Researcher: A lone cysteine marks this site on Prp, the ribosomal processing cysteine protease from Spiroplasma.

The target sequence is: MVVAKLKKDNNFIQEISLSGHANAANYGNDLVCAGITAIVNGALNGLDQMFSEFVELIVLKNDIKIIVKVENKQVQDILEFVKIQLETIAIQYPKNFRIEEVL

The starting nanobody is: EVQLVESGGGLVQPGGSLTLSCAASGFSIRFYYLAWYRQAPGKKRELVAGVDFDGTKDYMDSVKGRFTISRDNAKNSVYLQMNSLRAEDTAVYYCAARGPFSEAFAYWGQGTLVTVSS

Structure prediction before any mutation:
Amino acid sequence: MVVAKLKKDNNFIQEISLSGHANAANYGNDLVCAGITAIVNGALNGLDQMFSEFVELIVLKNDIKIIVKVENKQVQDILEFVKIQLETIAIQYPKNFRIEEVL
Amino acid sequence: EVQLVESGGGLVQPGGSLTLSCAASGFSIRFYYLAWYRQAPGKKRELVAGVDFDGTKDYMDSVKGRFTISRDNAKNSVYLQMNSLRAEDTAVYYCAARGPFSEAFAYWGQGTLVTVSS
Repeated sequence: MVVAKLKKDNNFIQEISLSGHANAANYGNDLVCAGITAIVNGALNGLDQMFSEFVELIVLKNDIKIIVKVENKQVQDILEFVKIQLETIAIQYPKNFRIEEVL
Repeated sequence: EVQLVESGGGLVQPGGSLTLSCAASGFSIRFYYLAWYRQAPGKKRELVAGVDFDGTKDYMDSVKGRFTISRDNAKNSVYLQMNSLRAEDTAVYYCAARGPFSEAFAYWGQGTLVTVSS
């Protein structure tokens, strides 16, 4: 199972992190993984190209973190958009992917 | 357009060296696991070497100590240094990229031919 965690402070998204991996043995897991990968890598690429000084991007084998370093309205809108895209997958495939808010 | 383009293949004598290059365009390789695969005529495609997001490298047993994979995220490129080449290394070599949560490679290059001939 893949889990996305949203860390907020005073209505600002401070961090989006993703961890885990999909079980390749189940039909539909490849589709969910492809969707998550497309959204997350698109977000990483976009933030790296457009707002690299506003974010810290950490990519490890089973762990991805998008950390806000400098508050910026446009970055917040982008992160909210990414959250909504990920929620769209989580609603359709709750056994494969979920999103949690953390403190 | 998303592309992986290999180069550097050619004809080389046994014991020789080649450097393969793979240039990526349309996406950043920084967030991908990168690998070189090879396929000899009539054989299955096999993993040669891989390099993870953090720079951790992995090699098939028969190329350990002879081949070196590297990534240059700033140049958006991945390389395979091949030394002490043998006839068994003759194959088409493919560059491939896989995302962090997928078991399938999303992007493949067209391949570059390496021929090792005595």

Modeller: Every structure and binding effect here comes from computation, not measurement. Numbering runs sequentially along each chain, without an antibody scheme.

Researcher: What happens to binding with F53V+F101W?

Modeller: Predicted binding stays put, so the start remains the incumbent. The binder trades a CDR2 ring for valine and enlarges a CDR3 ring. Neither design has a reliable pose, so contacts explain nothing yet.

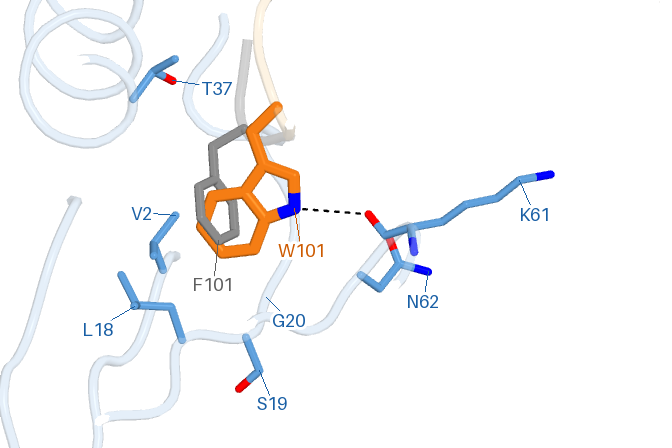
F101W is shown with the old side chain gray, the new one orange, and target residues including Leu18 and Thr37 blue. In every panel, a dashed line is a polar contact in that particular model; a bond that most other predictions lack is treated as absent in the text.

Researcher: With R30M+F101K, does the binder become less sticky?

Modeller: Yes, it is predicted to. CDR1 loses a positive charge while CDR3 gains one in place of a ring. The placement stays uncertain, and neither substitution can be singled out.

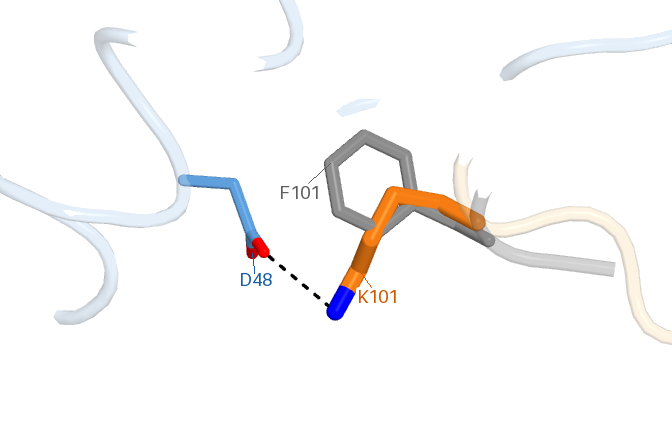
F101K appears with target Asp48, the old binder overlaid on the new pose.

Researcher: True or false: G99R+P100V makes a weaker binder.

Modeller: True, as modelled. CDR3 swaps flexible glycine for bulky arginine and rigid proline for valine. That might reshape the loop, but no dependable pose shows it.

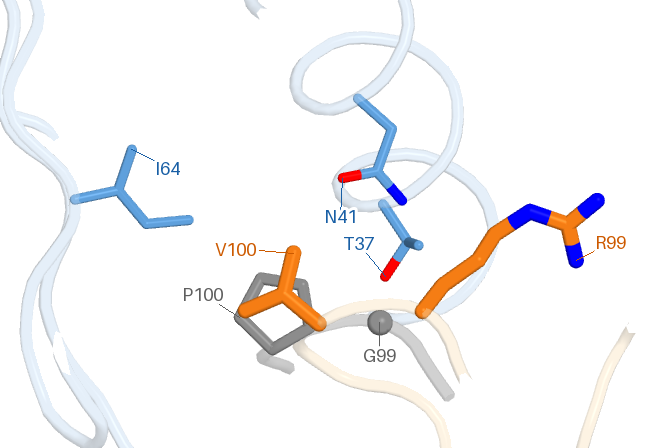
G99R+P100V is shown with target Thr37, Asn41 and Ile64.

Researcher: What does S28Y+F31H do?

Modeller: Computed binding decreases. CDR1 gains a large ring at 28 and a more polar one at 31, with the docking still unresolved.

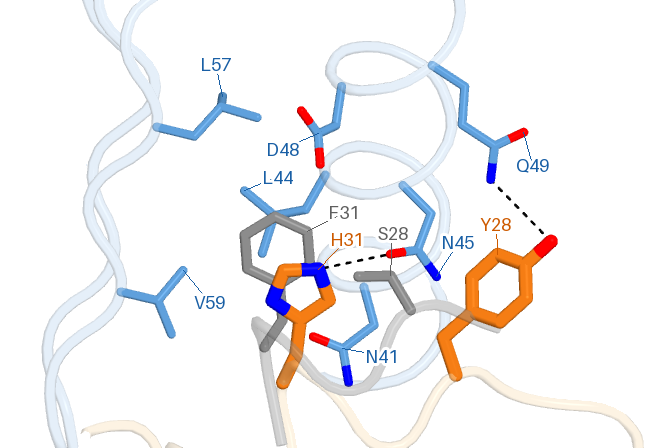
S28Y+F31H appears with target Leu44, Asn45 and Asp48.

Researcher: Does F31N loosen the grip?

Modeller: Yes, the predicted grip is looser. This isolates binder Phe31 and suggests that a small polar amide cannot replace its ring, though its partners remain uncertain.

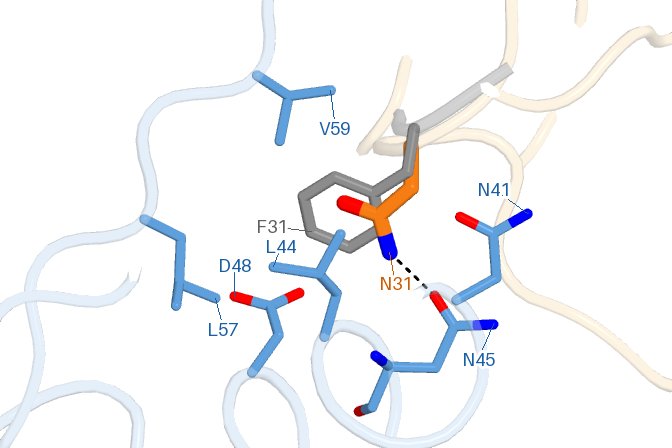
F31N is shown with target Leu44, Leu57 and Val59.

Researcher: True or false: F31T weakens binding.

Modeller: True in the prediction, again without a settled pose. Threonine is also smaller and more polar, so lost hydrophobic surface could explain both results.

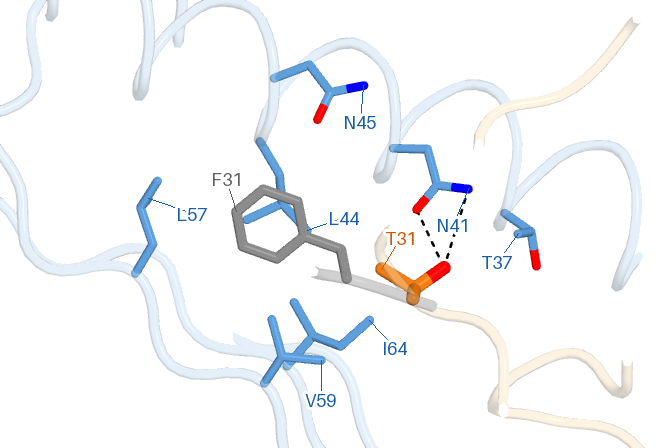
F31T appears with target Asn41, Leu44 and Val59.

Researcher: What happens with F31L+D54G?

Modeller: Predicted binding falls, and the start is still the incumbent. Leucine keeps binder position 31 hydrophobic, while glycine removes a CDR2 acid. With paired changes and no trustworthy placement, the cause is open.

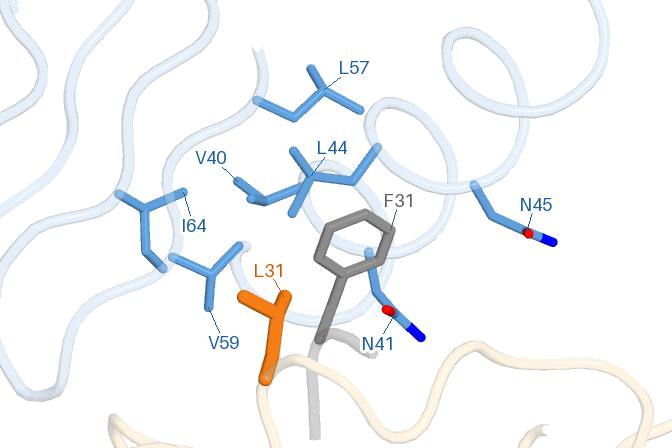
F31L is shown with target Val40, Leu44 and Leu57.

Researcher: Is the binder less sticky with D54E?

Modeller: No, it is predicted to be stickier, and this becomes the incumbent. A credible pose emerges, with binder Glu54 in CDR2 resting against target Leu60 and hydrogen bonding to the backbone of target Lys61. The charge is unchanged, so the extra reach probably helps.

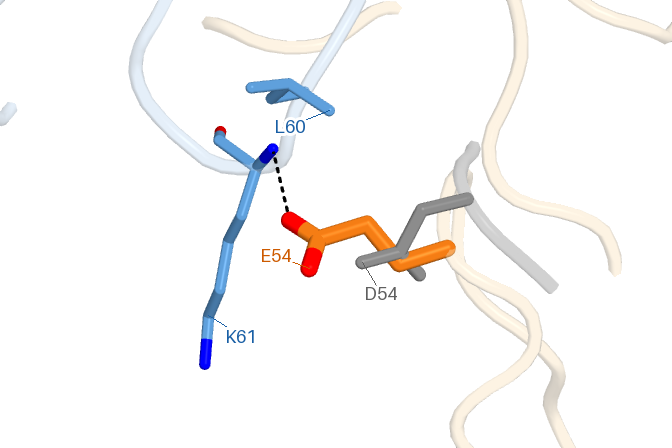
D54E appears with target Leu60 and Lys61.

Researcher: True or false: adding T56D+P100V weakens binding.

Modeller: False, modelled binding strengthens, and both carry forward. In CDR2, Thr56 has no lasting partner, whereas Asp56 forms a salt bridge with target Lys61. In CDR3, Val100 meets target Ile64 as proline does, and binder Ser28 gains a hydrogen bond to target Asp48. The charge pairing is a plausible contributor, but neither substitution is isolated.

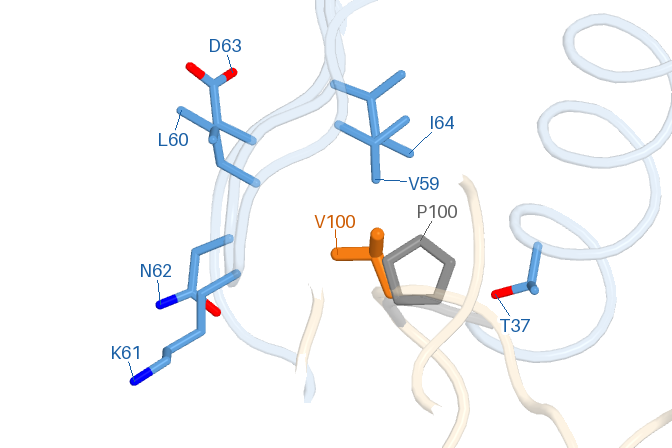
P100V is shown with target Thr37, Val59 and Ile64.

Researcher: What does E103D do to binding?

Modeller: Predicted binding holds level, so the incumbent stays. Glu103 in CDR3 only grazes target Ala24, and the shorter aspartate has no stable partner. Binder Val100 gains contacts with target Val40 and Asn41, while binder Ser28 loses its bond to target Asp48.

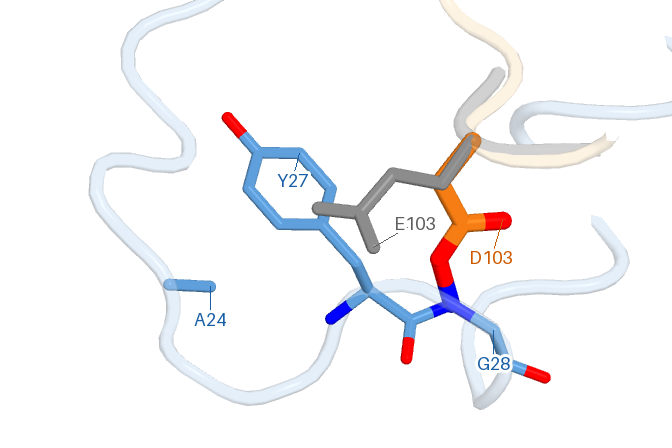
E103D appears with target Ala24, Tyr27 and Gly28.

Researcher: Does E103Q make it less sticky?

Modeller: No, it is about equally sticky in the model, and is not kept. The neutral amide brushes target Asp30 instead of Ala24. Binder Val100 makes the same gains as in the previous round, and binder Phe53 leaves target Lys61. Position 103 seems peripheral, since neither shortening nor neutralizing it matters much.

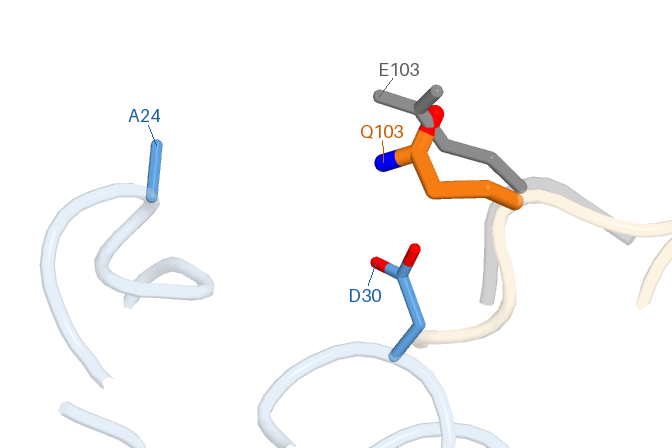
E103Q is shown with target Ala24 and Asp30.

Researcher: True or false: Y32R makes a weaker binder.

Modeller: True, far weaker by prediction. Tyr32 in CDR1 lies against target Asn41 and hydrogen bonds to target Asn45. With arginine, the pose itself becomes unreliable. A flat ring with a hydroxyl probably suits these neutral helix amides better than a flexible cation.

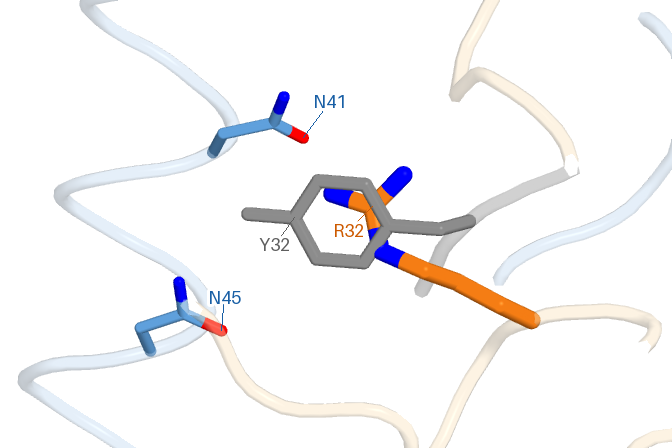
Y32R appears with target Asn41 and Asn45.

Researcher: What happens with F31Y+F101W?

Modeller: Computed binding drops sharply. Binder Phe31 nestles among target Leu44, Asn45, Asp48, Leu57 and Val59. Tyrosine adds a hydrogen bond to that aspartate but loses the asparagine. At binder 101, tryptophan gives up target Ser19, reaches Cys33 and bonds through its backbone to target Thr37. Binder Ser28 and Arg30 lose hydrogen bonds to target Asp48 and Leu57, respectively. Either larger ring might unsettle CDR1.

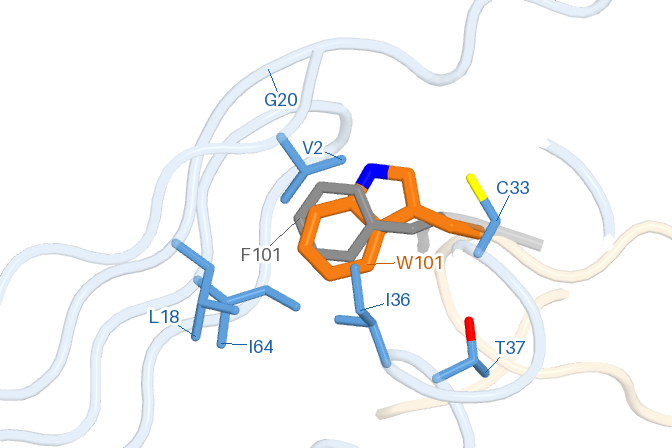
F101W is shown with target Leu18, Cys33 and Thr37.

Researcher: Does R30N+F101L reduce stickiness?

Modeller: Yes, the expected hold is weaker. Binder Arg30 forms a salt bridge with target Asp48 and bonds to the backbone of target Leu57, and asparagine keeps neither. Binder Leu101 retains target Leu18 and Ile64 but loses Val2, Ser19 and Ile36. Binder Ser28 and Ser102 lose hydrogen bonds, though Val100 gains some. Lost charge pairing, reduced hydrophobic coverage or both could be responsible.

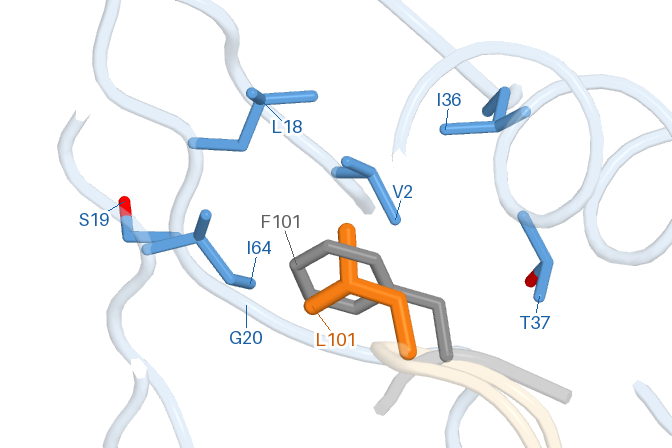
F101L appears with target Val2, Leu18, Ile36 and Ile64.

Researcher: True or false: F53V without a second substitution weakens binding.

Modeller: False, predicted binding improves, giving a new incumbent. Binder Phe53 touches target Val59, Leu60 and Lys61, and valine keeps the first two. Binder Val100 gains target Val59, binder Phe101 exchanges target Val2 for Asn62, and binder Ser102 loses its backbone bond to target Thr37. A compact side chain may let the loops settle better along this strand. In the first round, F101W or the different background may mask that benefit.

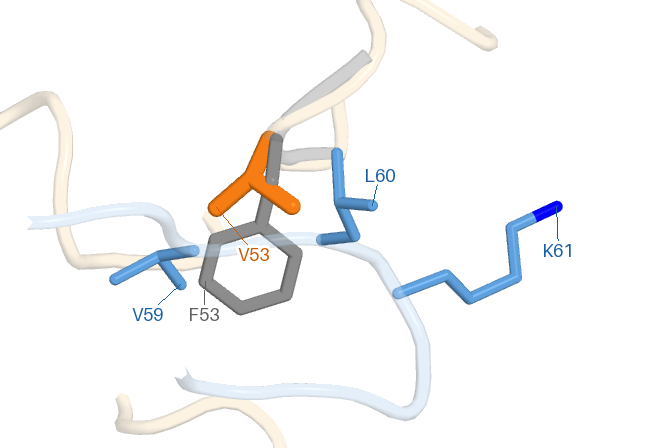
F53V is shown with target Val59, Leu60 and Lys61.

Researcher: What does F27N do?

Modeller: Modelled binding decreases greatly. Phe27 in CDR1 only skims target Asn45 and Gln49, while asparagine sits against the former and hydrogen bonds to the latter. Yet binder Ser28 loses its backbone bond to target Asn45, and binder Val100 leaves target Val59. The ring may support the loop's shape from within.

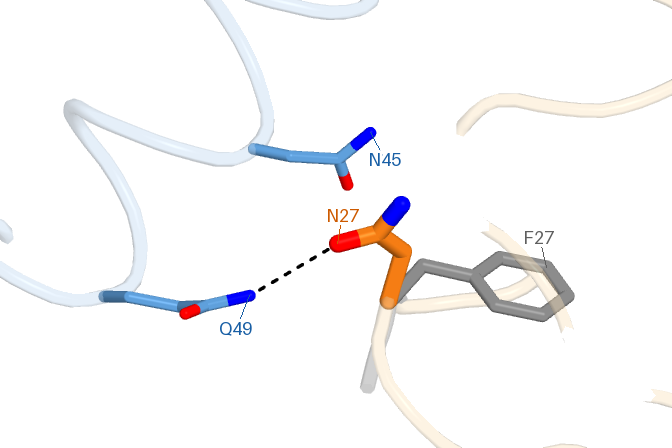
F27N appears with target Asn45 and Gln49.

Researcher: Is S28H+F31Y less sticky?

Modeller: Yes, much less in the prediction. Binder Ser28 has a backbone bond to target Asn45, whereas histidine merely brushes Asn45 and Asp48. Binder Tyr31 again bonds to target Asp48, but lacks phenylalanine's contact with target Asn45 and backbone bond to Asn41. Binder Arg30 loses its bond to target Leu57. Both F31Y rounds fare badly, which casts suspicion on the hydroxyl without isolating it.

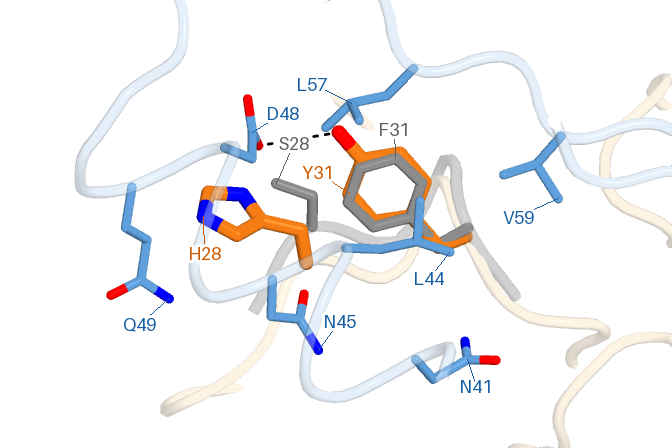
S28H+F31Y is shown with target Asn41, Asn45, Asp48 and Leu57.

Researcher: Which design is best overall?

Modeller: The one carrying F53V+D54E+T56D+P100V, predicted to bind far better than the start, with a confidently modelled interface.

Its sequence is: EVQLVESGGGLVQPGGSLTLSCAASGFSIRFYYLAWYRQAPGKKRELVAGVDVEGDKDYMDSVKGRFTISRDNAKNSVYLQMNSLRAEDTAVYYCAARGVFSEAFAYWGQGTLVTVSS

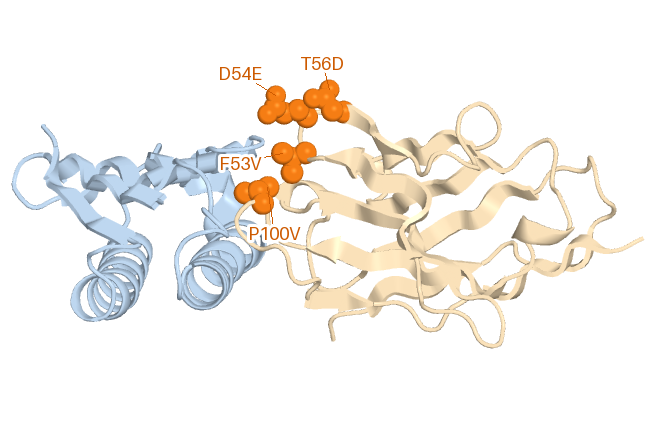
The final complex shows the target pale blue, the binder pale orange and the side chains of F53V+D54E+T56D+P100V as orange spheres.

Researcher: What does this target want from a binder?

Modeller: The predictions favor a CDR1 fitted to the target helix. Binder Phe31 covers the hydrophobic patch of target Leu44, Leu57 and Val59, binder Tyr32 meets target Asn41 and Asn45, and binder Arg30 pairs with target Asp48. The backbones of binder Gly26 and Ser28 bond to target Gln49 and Asn45.

In CDR2, they favor compact Val53 and acids around target Lys61, with binder Asp52 and Asp56 pairing with its charge and Glu54 reaching its backbone. In CDR3, hydrophobic Val100 and Phe101 together cover target Leu18, Val59 and Ile64, while binder 103 tolerates conservative changes.

They disfavor small polar residues at binder 31, arginine at 32 and asparagine at 27. Tyrosine at 31 and replacements for binder Ser28, Arg30 or Phe101 also look risky, though that evidence comes only from paired substitutions. A new hydrogen bond is no sure gain when the surrounding loop loses its own.